Nanobody variants against a Bacillota glutaredoxin domain-containing protein

The starting design is a 123-residue nanobody that lays its CDR3 across loops of a glutaredoxin domain-containing protein from Bacillota, with CDR2 and the framework alongside. All structures and outcomes here reflect how a predictive model sees the interface, and none was measured in a laboratory.

Target sequence: MKEPKVLVYISNNSKECENVIQFLQEWHITYQTKNVNEQRANMKELQNLGIYGTPAIFVEGEKEPILGFQKNKLKYYLGLADKSMTYYSSLFDGYEHKSDNNHRF

Starting design: DVQLVESGGGLVQPGGSLRLSCAASGFTFGDYAMGWFRQAPGKEREFIGAIFRGDDPTFYAISEKGRFTISRDNSKNTLYLQMNSLRPEDTAVYYCAKDSGRTDVLYLPDLYWGQGTLVTVSS

The two are predicted to dock like this:
């Protein structure tokens, strides 16, 4: 499966932008950035869409951008949540989250 | 019931200063991004800047940085716009806005708006 292209509008000194980039790096997602503080055109592009602030995340194949760091929505757009969460939920039936004991492997 | 009530507008000479206030109610004030917009007669509504959650970081339209300062006082549920070195082209109705989400982004279709306060800059 080919990964979708990801574009993130960012600004300087933004914790939410840092969190988005860290998330994408941790999941090894290829992405590009547009910095609105470095290029006036990048800010105008967002404003033409009625978006004021960063991060704004555009994922290829999705109609709507993700505004702010919405972790679960980003996972869904990237196809991460369904595979990970569904797989664990299906397999796990009292495994390793059992409370009282360290299991020997 | 979200309510935003702007005040502090009026007539001022070029080079003067004004501080606008936006009294807010109906929501947890510090949990939402808020911003200032303005609309001059016959023009589209123009973004001035925003203030975001947490440490109250600000984000300004590049052209307005340095003359306008956004701040808020969470104990008074009030957003401020300090405007200095006013020019005739700053004449507009000034609007306070609140985002409907808990993000660091204002999205125009989702904003709650105040009624506006008129600022007239004239010699």
């Amino acid at each position: 499966m080919k990964e979708p292209k990801v574009l993130v509008y960012i600004s300087n000194n933004s914790k939410e932008c840092e969190n988005v980039i860290q998330f994408l790096q941790e999941w090894h997602i290829t992405y590009q950035t547009k910095n609105v503080n470095e290029q006036r055109a990048n800010m105008k592009e967002l404003q033409n869409l009625g978006i004021y602030g960063t991060p704004a995340i555009f994922v290829e194949g999705e109609k709507e951008p993700i505004l702010g760091f919405q972790k679960n929505k980003l996972k869904y757009y990237l196809g991460l949540a369904d595979k990970s969460m569904t797989y664990y939920s299906s397999l796990f039936d009292g495994y390793e989250h059992k409370s009282d004991n360290n299991h020997r492997f | 019931d979200v309510q935003l009530v702007e005040s502090g507008g009026g007539l001022v000479q070029p080079g003067g200063s004004l501080r606008l206030s936006c009294a807010a109610s109906g929501f947890t004030f510090g949990d939402y991004a808020m911003g200032w917009f303005r609309q001059a007669p016959g023009k589209e509504r123009e973004f001035i800047g925003a203030i975001f959650r947490g440490d109250d970081p600000t984000f300004y339209a590049i052209s307005e940085k340095g003359r306008f300062t956004i701040s808020r006082d969470n104990s008074k549920n009030t957003l401020y716009l300090q405007m200095n070195s006013l020019r005739p082209e700053d004449t507009a109705v000034y609007y306070c806005a609140k985002d409907s989400g808990r993000t660091d982004v204002l999205y125009l279709p989702d904003l709650y708006w105040g009624q506006g306060t008129l600022v007239t800059v004239s010699s």

Numbering is sequential along each chain and follows no antibody scheme. In CDR3, binder L106 and L108 form backbone-to-backbone hydrogen bonds with target Y52 and G50, while binder V105 and Y107 both meet target L67. Framework residues F37 and F47 rest against target Y52, and framework I62 against target R40 and M43. Binder R53 forms a salt bridge with target E16. Each trial alters the best design so far, called the template.

Trial 1 makes the CDR3 mutations T103S and L106H. The threonine touches target G68, and the leucine lies against target Y52. The variant is predicted to bind far worse. It has no reliable pose, so the loss cannot be traced to either change, though both reduce nonpolar surface.

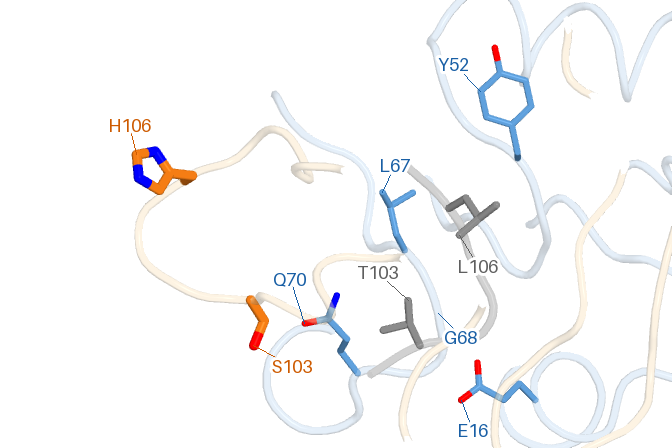
L106H and T103S laid onto the template's pose near target E16, Y52 and G68, with old side chains gray, new ones orange and target residues blue. Throughout, dashed lines are the polar contacts of just the one model drawn; only those that persist from model to model count as bonds in the text.

Trial 2 pairs F59N with Y107L. In CDR2, F59 contacts target M43 and G53, while in CDR3, Y107 covers target G50, I51 and L67. Together the mutations are expected to reduce affinity sharply. Two aromatic rings leave the interface at once, and with the complex uncertain, their contributions cannot be separated.

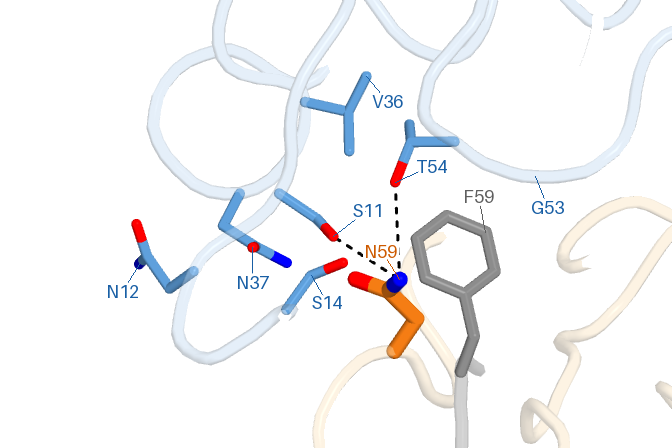
F59N with target S11, V36, G53 and T54.

Trial 3 tests Y107D alone, replacing the ring that spans target G50, I51 and L67. By the score, it is far inferior to the template. No dependable placement emerges. A short, charged aspartate is probably a poor partner for the target's isoleucine and leucine, since it would have to shed water without gaining a countercharge.

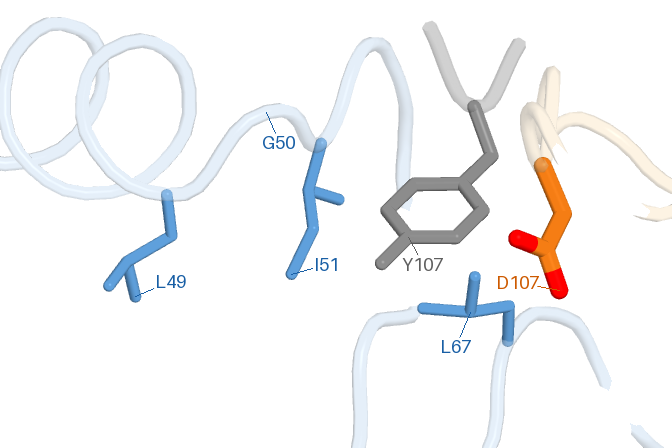
Y107D beside target L49, G50, I51 and L67.

Trial 4 combines D99R and L108A in CDR3. D99 has no consistent contact with the target, whereas L108 sits against target G50 and Y52. The pair is expected to hurt greatly, and the binding geometry becomes unclear. Alanine could keep a backbone bond but offers little packing, and the charge reversal might disturb the loop's own shape.

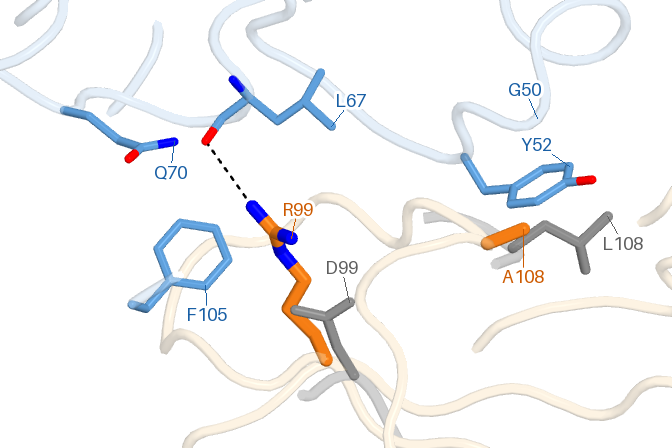
L108A and D99R with target G50, Y52, L67 and Q70.

Trial 5 introduces F59V, at the ring touching target M43 and G53, and L106F, at the leucine touching target Y52. Predicted binding is much worse. One side chain shrinks as the other grows, and no trustworthy pose shows which matters. Simply keeping both hydrophobic appears insufficient.

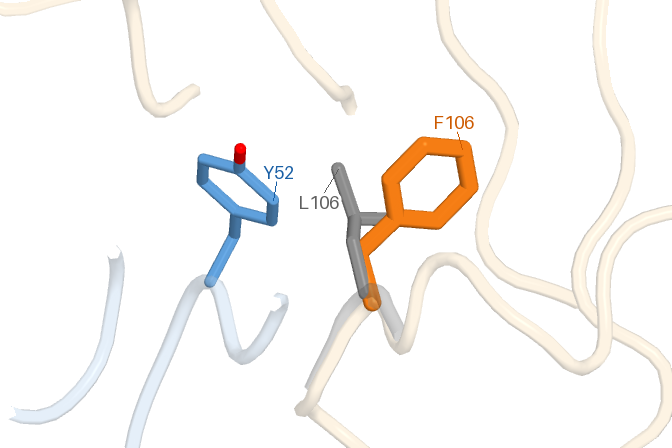
L106F next to target Y52.

Trial 6 takes L106F by itself, again changing the side chain that meets target Y52. This mutation is expected to reduce affinity, and the nanobody is not placed with confidence. A rigid, larger ring may fit poorly where the two backbones pair. The loss is smaller than in trial 5, suggesting that F59V adds a cost there.

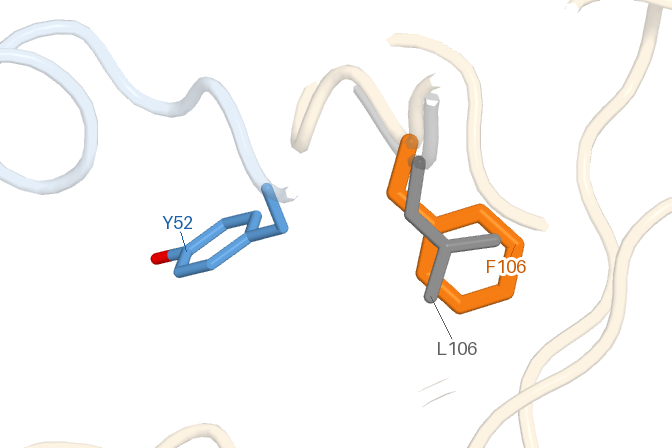
The single mutation L106F with target Y52.

Trial 7 changes two neighbours through L106I and Y107Q. The leucine contacts target Y52, and the tyrosine target G50, I51 and L67. The result is far inferior by the score, with no settled binding mode. Isoleucine branches close to a hydrogen-bonded backbone and glutamine puts a polar amide on a nonpolar patch, so either could be responsible.

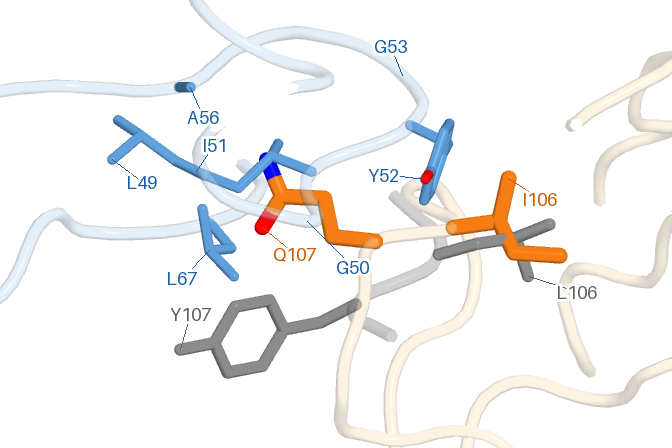
Y107Q and L106I laid onto the template's pose near target G50, I51, Y52 and L67.

Trial 8 makes F52G and F59S in CDR2. Binder F52 only grazes target Y52 and G53, while binder F59 rests on target M43 and G53. This variant is predicted to bind far better and becomes the template. The new glycine has no lasting target contact, and the serine just brushes target M43, Y52 and G53. These contacts do not explain the gain. Removing bulk may let the neighbouring CDR3 settle more comfortably, but neither mutation can be credited alone.

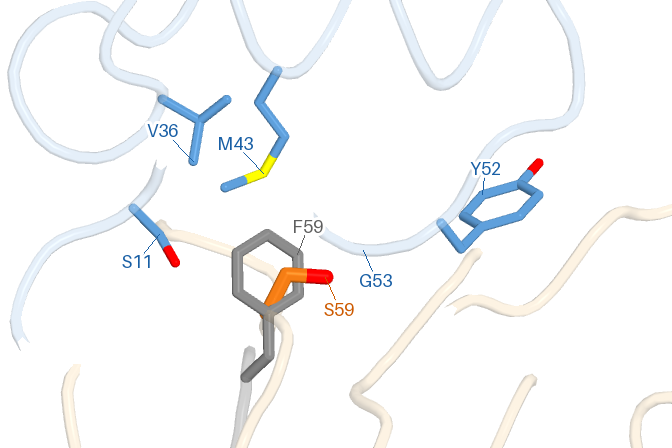
F59S among target S11, V36, M43, Y52 and G53.

Trial 9 applies L106D and Y107R. L106 pairs its backbone with target Y52, and Y107 still lies over target G50, I51 and L67. A large reduction in affinity is expected. The prediction yields no credible pose, plausibly because two charged side chains now face a largely nonpolar surface.

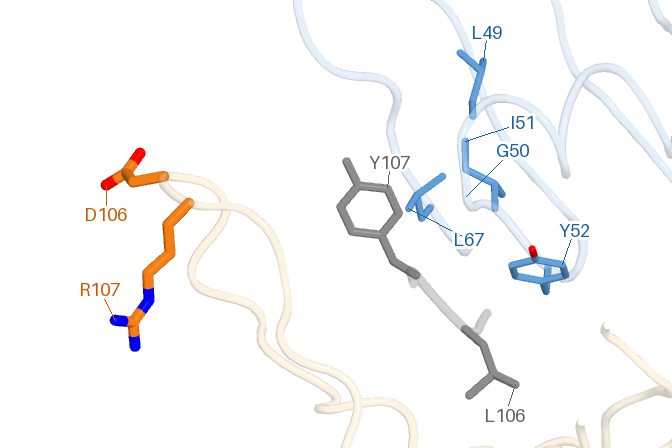
Y107R and L106D laid onto the template's pose beside target G50, I51, Y52 and L67.

Trial 10 brings together V105I and L108T. V105 nestles against target G53, T54 and L67, and L108 against target G50 and Y52. The combination is expected to hurt substantially. Isoleucine keeps the valine's partners, while threonine retains the backbone pairing and adds a hydrogen bond to the backbone of target G50, but loses target Y52. The pose shifts: binder Y60 and L106 gain packing with target G53 and Y52 respectively, and binder D104 loses its packing with target E16. The extra hydrogen bond apparently cannot offset the altered fit.

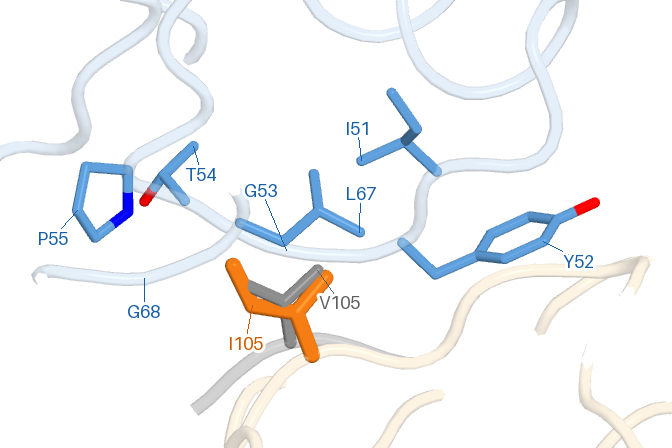
V105I with target G53, T54, P55 and L67.

Trial 11 makes the single mutation S59H, where serine lightly contacts target M43, Y52 and G53. It is expected to enhance affinity and is carried forward. Histidine settles against target G53. Elsewhere, binder F47 reaches target Q47, binder P57 meets target S14, and binder D56 hydrogen-bonds to the backbone of target K15, while binder Y107 loses target G50. A compact, polar ring may suit the exposed backbone around the target glycine, although the gain could also come from these wider adjustments.

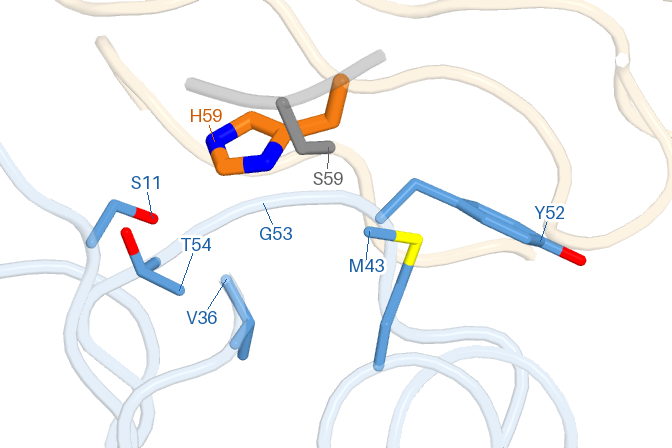
S59H near target M43, Y52, G53 and T54.

Trial 12 couples D56G with Y107W. D56 in CDR2 bonds to the backbone of target K15, and Y107 now touches target I51 and L67. The variant is inferior by the score. Glycine gives up the hydrogen bond, and tryptophan keeps only target L67. The larger ring may sit less well on this patch, but its effect is not isolated.

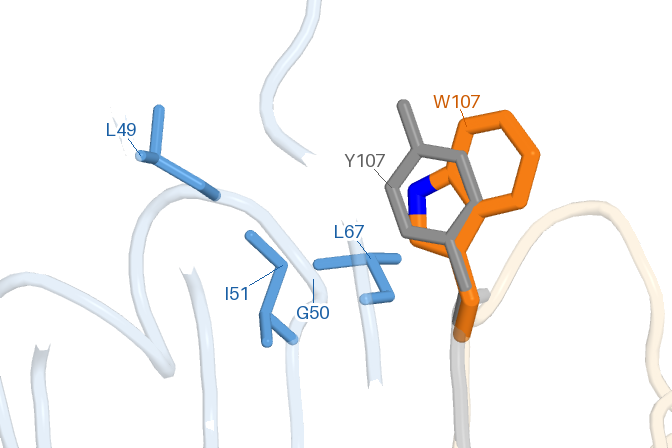
Y107W beside target L49, G50, I51 and L67.

Trial 13 tries L106F and Y107I, at the residues that contact target Y52 and target I51 and L67 respectively. Binding is predicted to be far worse, and the complex is left unresolved. L106F was already unfavorable alone on an earlier template, and isoleucine may add to the cost by lacking tyrosine's reach and flat face.

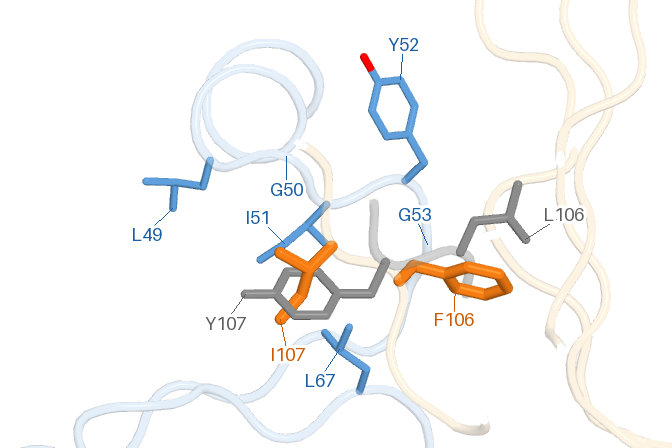
Y107I and L106F with target I51, Y52 and L67.

Trial 14 joins P57T to Y107L. P57 in CDR2 leans on target S14, and Y107 on target I51 and L67. These changes are expected to reduce affinity greatly. No reliable pose is available to interpret. Replacing proline may loosen CDR2, while Y107L, shared with trial 2, again suggests that an aliphatic side chain cannot stand in for the tyrosine.

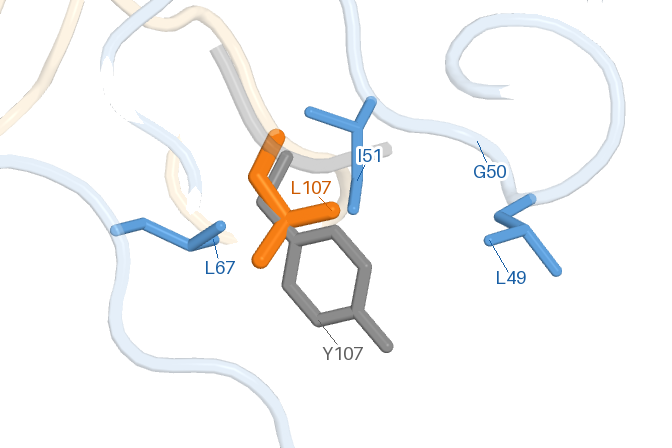
Y107L near target L49, G50, I51 and L67.

Trial 15 replaces two aspartates through D56G and D99R. The first bonds to the backbone of target K15, and the second has no regular partner on the target. By the score, the variant is far inferior, and its placement is uncertain. D99R has now appeared in two large losses, hinting that D99 supports the shape of CDR3, though neither trial tests it alone.

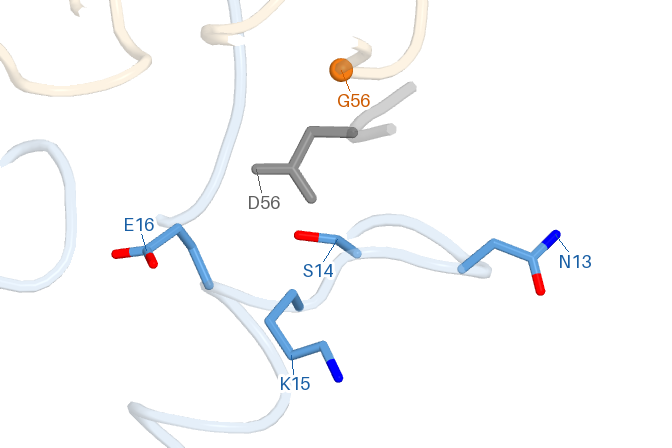
D56G laid onto the template's pose near target N13, S14, K15 and E16.

Trial 16 makes Y107F and L108M, where tyrosine meets target I51 and L67 and leucine meets target G50. The pair is predicted to bind much worse. Both new residues keep those partners, with phenylalanine adding target G50 and methionine adding target Y52. However, the pose moves, and packing is lost between binder R102 and target L67 and between binder D104 and target E16. The local contacts do not account for the drop, which may reflect that wider displacement.

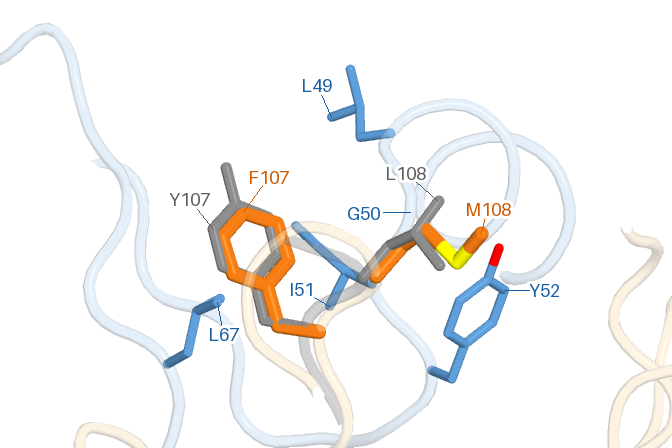
Y107F and L108M with target G50, I51, Y52 and L67.

Trial 17 tests L106W, at the leucine that both touches target Y52 and pairs with its backbone. The mutation is expected to hurt severely, and no convincing pose remains. Taken with L106F, this suggests that the site has little room for an aromatic ring, perhaps because binder F37 and F47 already crowd the same target tyrosine.

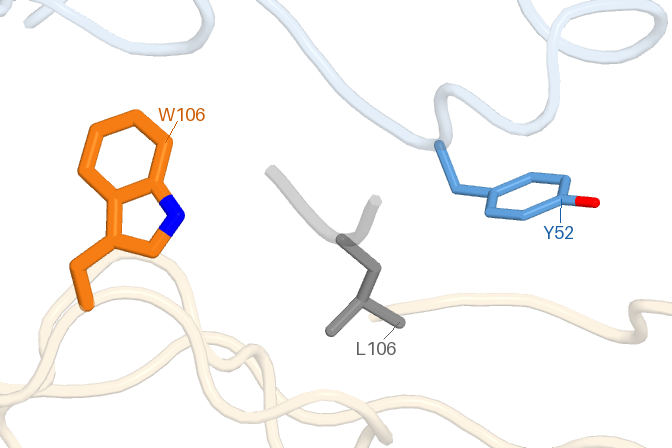
L106W laid onto the template's pose next to target Y52.

Trial 18 combines D56G with T103R. D56 bonds to the backbone of target K15, while T103 has no persistent target contact in this template. The variant is superior by the score, and both mutations are kept. Glycine makes no stable contact, and binder P57 loses its packing with target S14. Binder R103 takes over from R102 against target L67, and binder D104 gains a backbone hydrogen bond to target E16. Arginine's long aliphatic stem plausibly suits the target leucine, and the pair makes the binder more positive near an acidic site, but the credit cannot be divided.

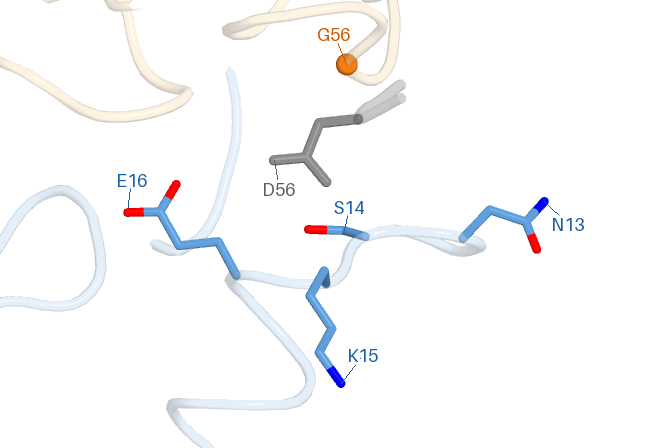
D56G beside target N13, S14, K15 and E16.

Trial 19 introduces P57A and R103H. The proline only skims target S14, and the arginine lies against target L67. Affinity is expected to fall steeply, so the template stands. Neither new residue holds a contact with the target. Histidine may be too short to reach the leucine, and alanine may leave CDR2 too flexible.

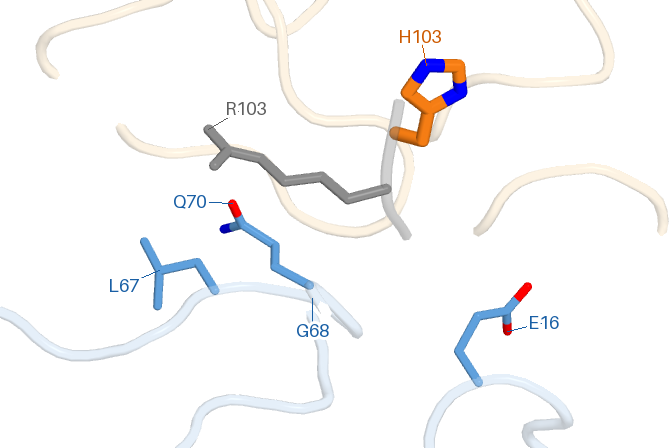
R103H with target E16, L67, G68 and Q70.

The best design overall is the one from trial 18. It differs from the start by F52G, D56G, F59H and T103R, is predicted to bind far better, and has a confidently modelled interface.

Final design: DVQLVESGGGLVQPGGSLRLSCAASGFTFGDYAMGWFRQAPGKEREFIGAIGRGDGPTHYAISEKGRFTISRDNSKNTLYLQMNSLRPEDTAVYYCAKDSGRRDVLYLPDLYWGQGTLVTVSS

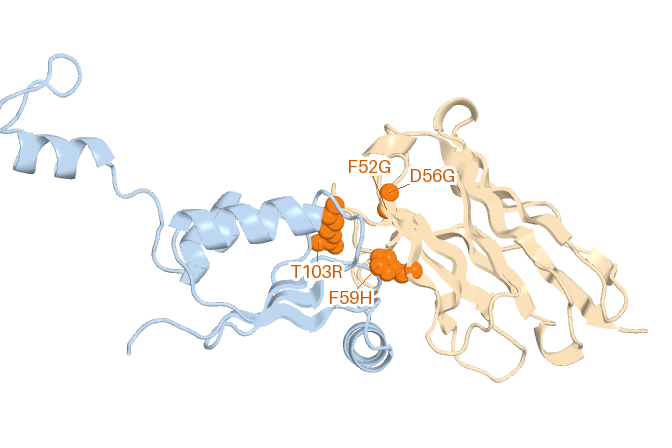
The whole final complex, with the target pale blue, the binder pale orange and side chains that differ from the start as orange spheres.

The predictions favor a binder that keeps V105, L106, Y107 and L108 together. This stretch pairs its backbone with target G50 and Y52 and covers target I51 and L67. Single mutations support leucine over aromatic rings at binder position 106 and tyrosine over aspartate at 107, while the case for valine at 105 and leucine at 108 rests on paired changes. Around this core, binder F37 and F47 flank target Y52, binder Y60 and I62 make backbone hydrogen bonds to target Q47, and binder R53 and D104 engage target E16, although none of these was varied.

The predicted gains lie beside the core, with glycine at binder position 52 (introduced with serine at 59), then histidine at 59, and arginine at 103 together with glycine at 56. Binder P57 and D99 are best retained, though the evidence again comes from pairs. Above all, the predictions argue against adding charge, adding bulk or making even conservative swaps in binder positions 105 to 108, since every variant that alters this stretch is predicted to bind worse.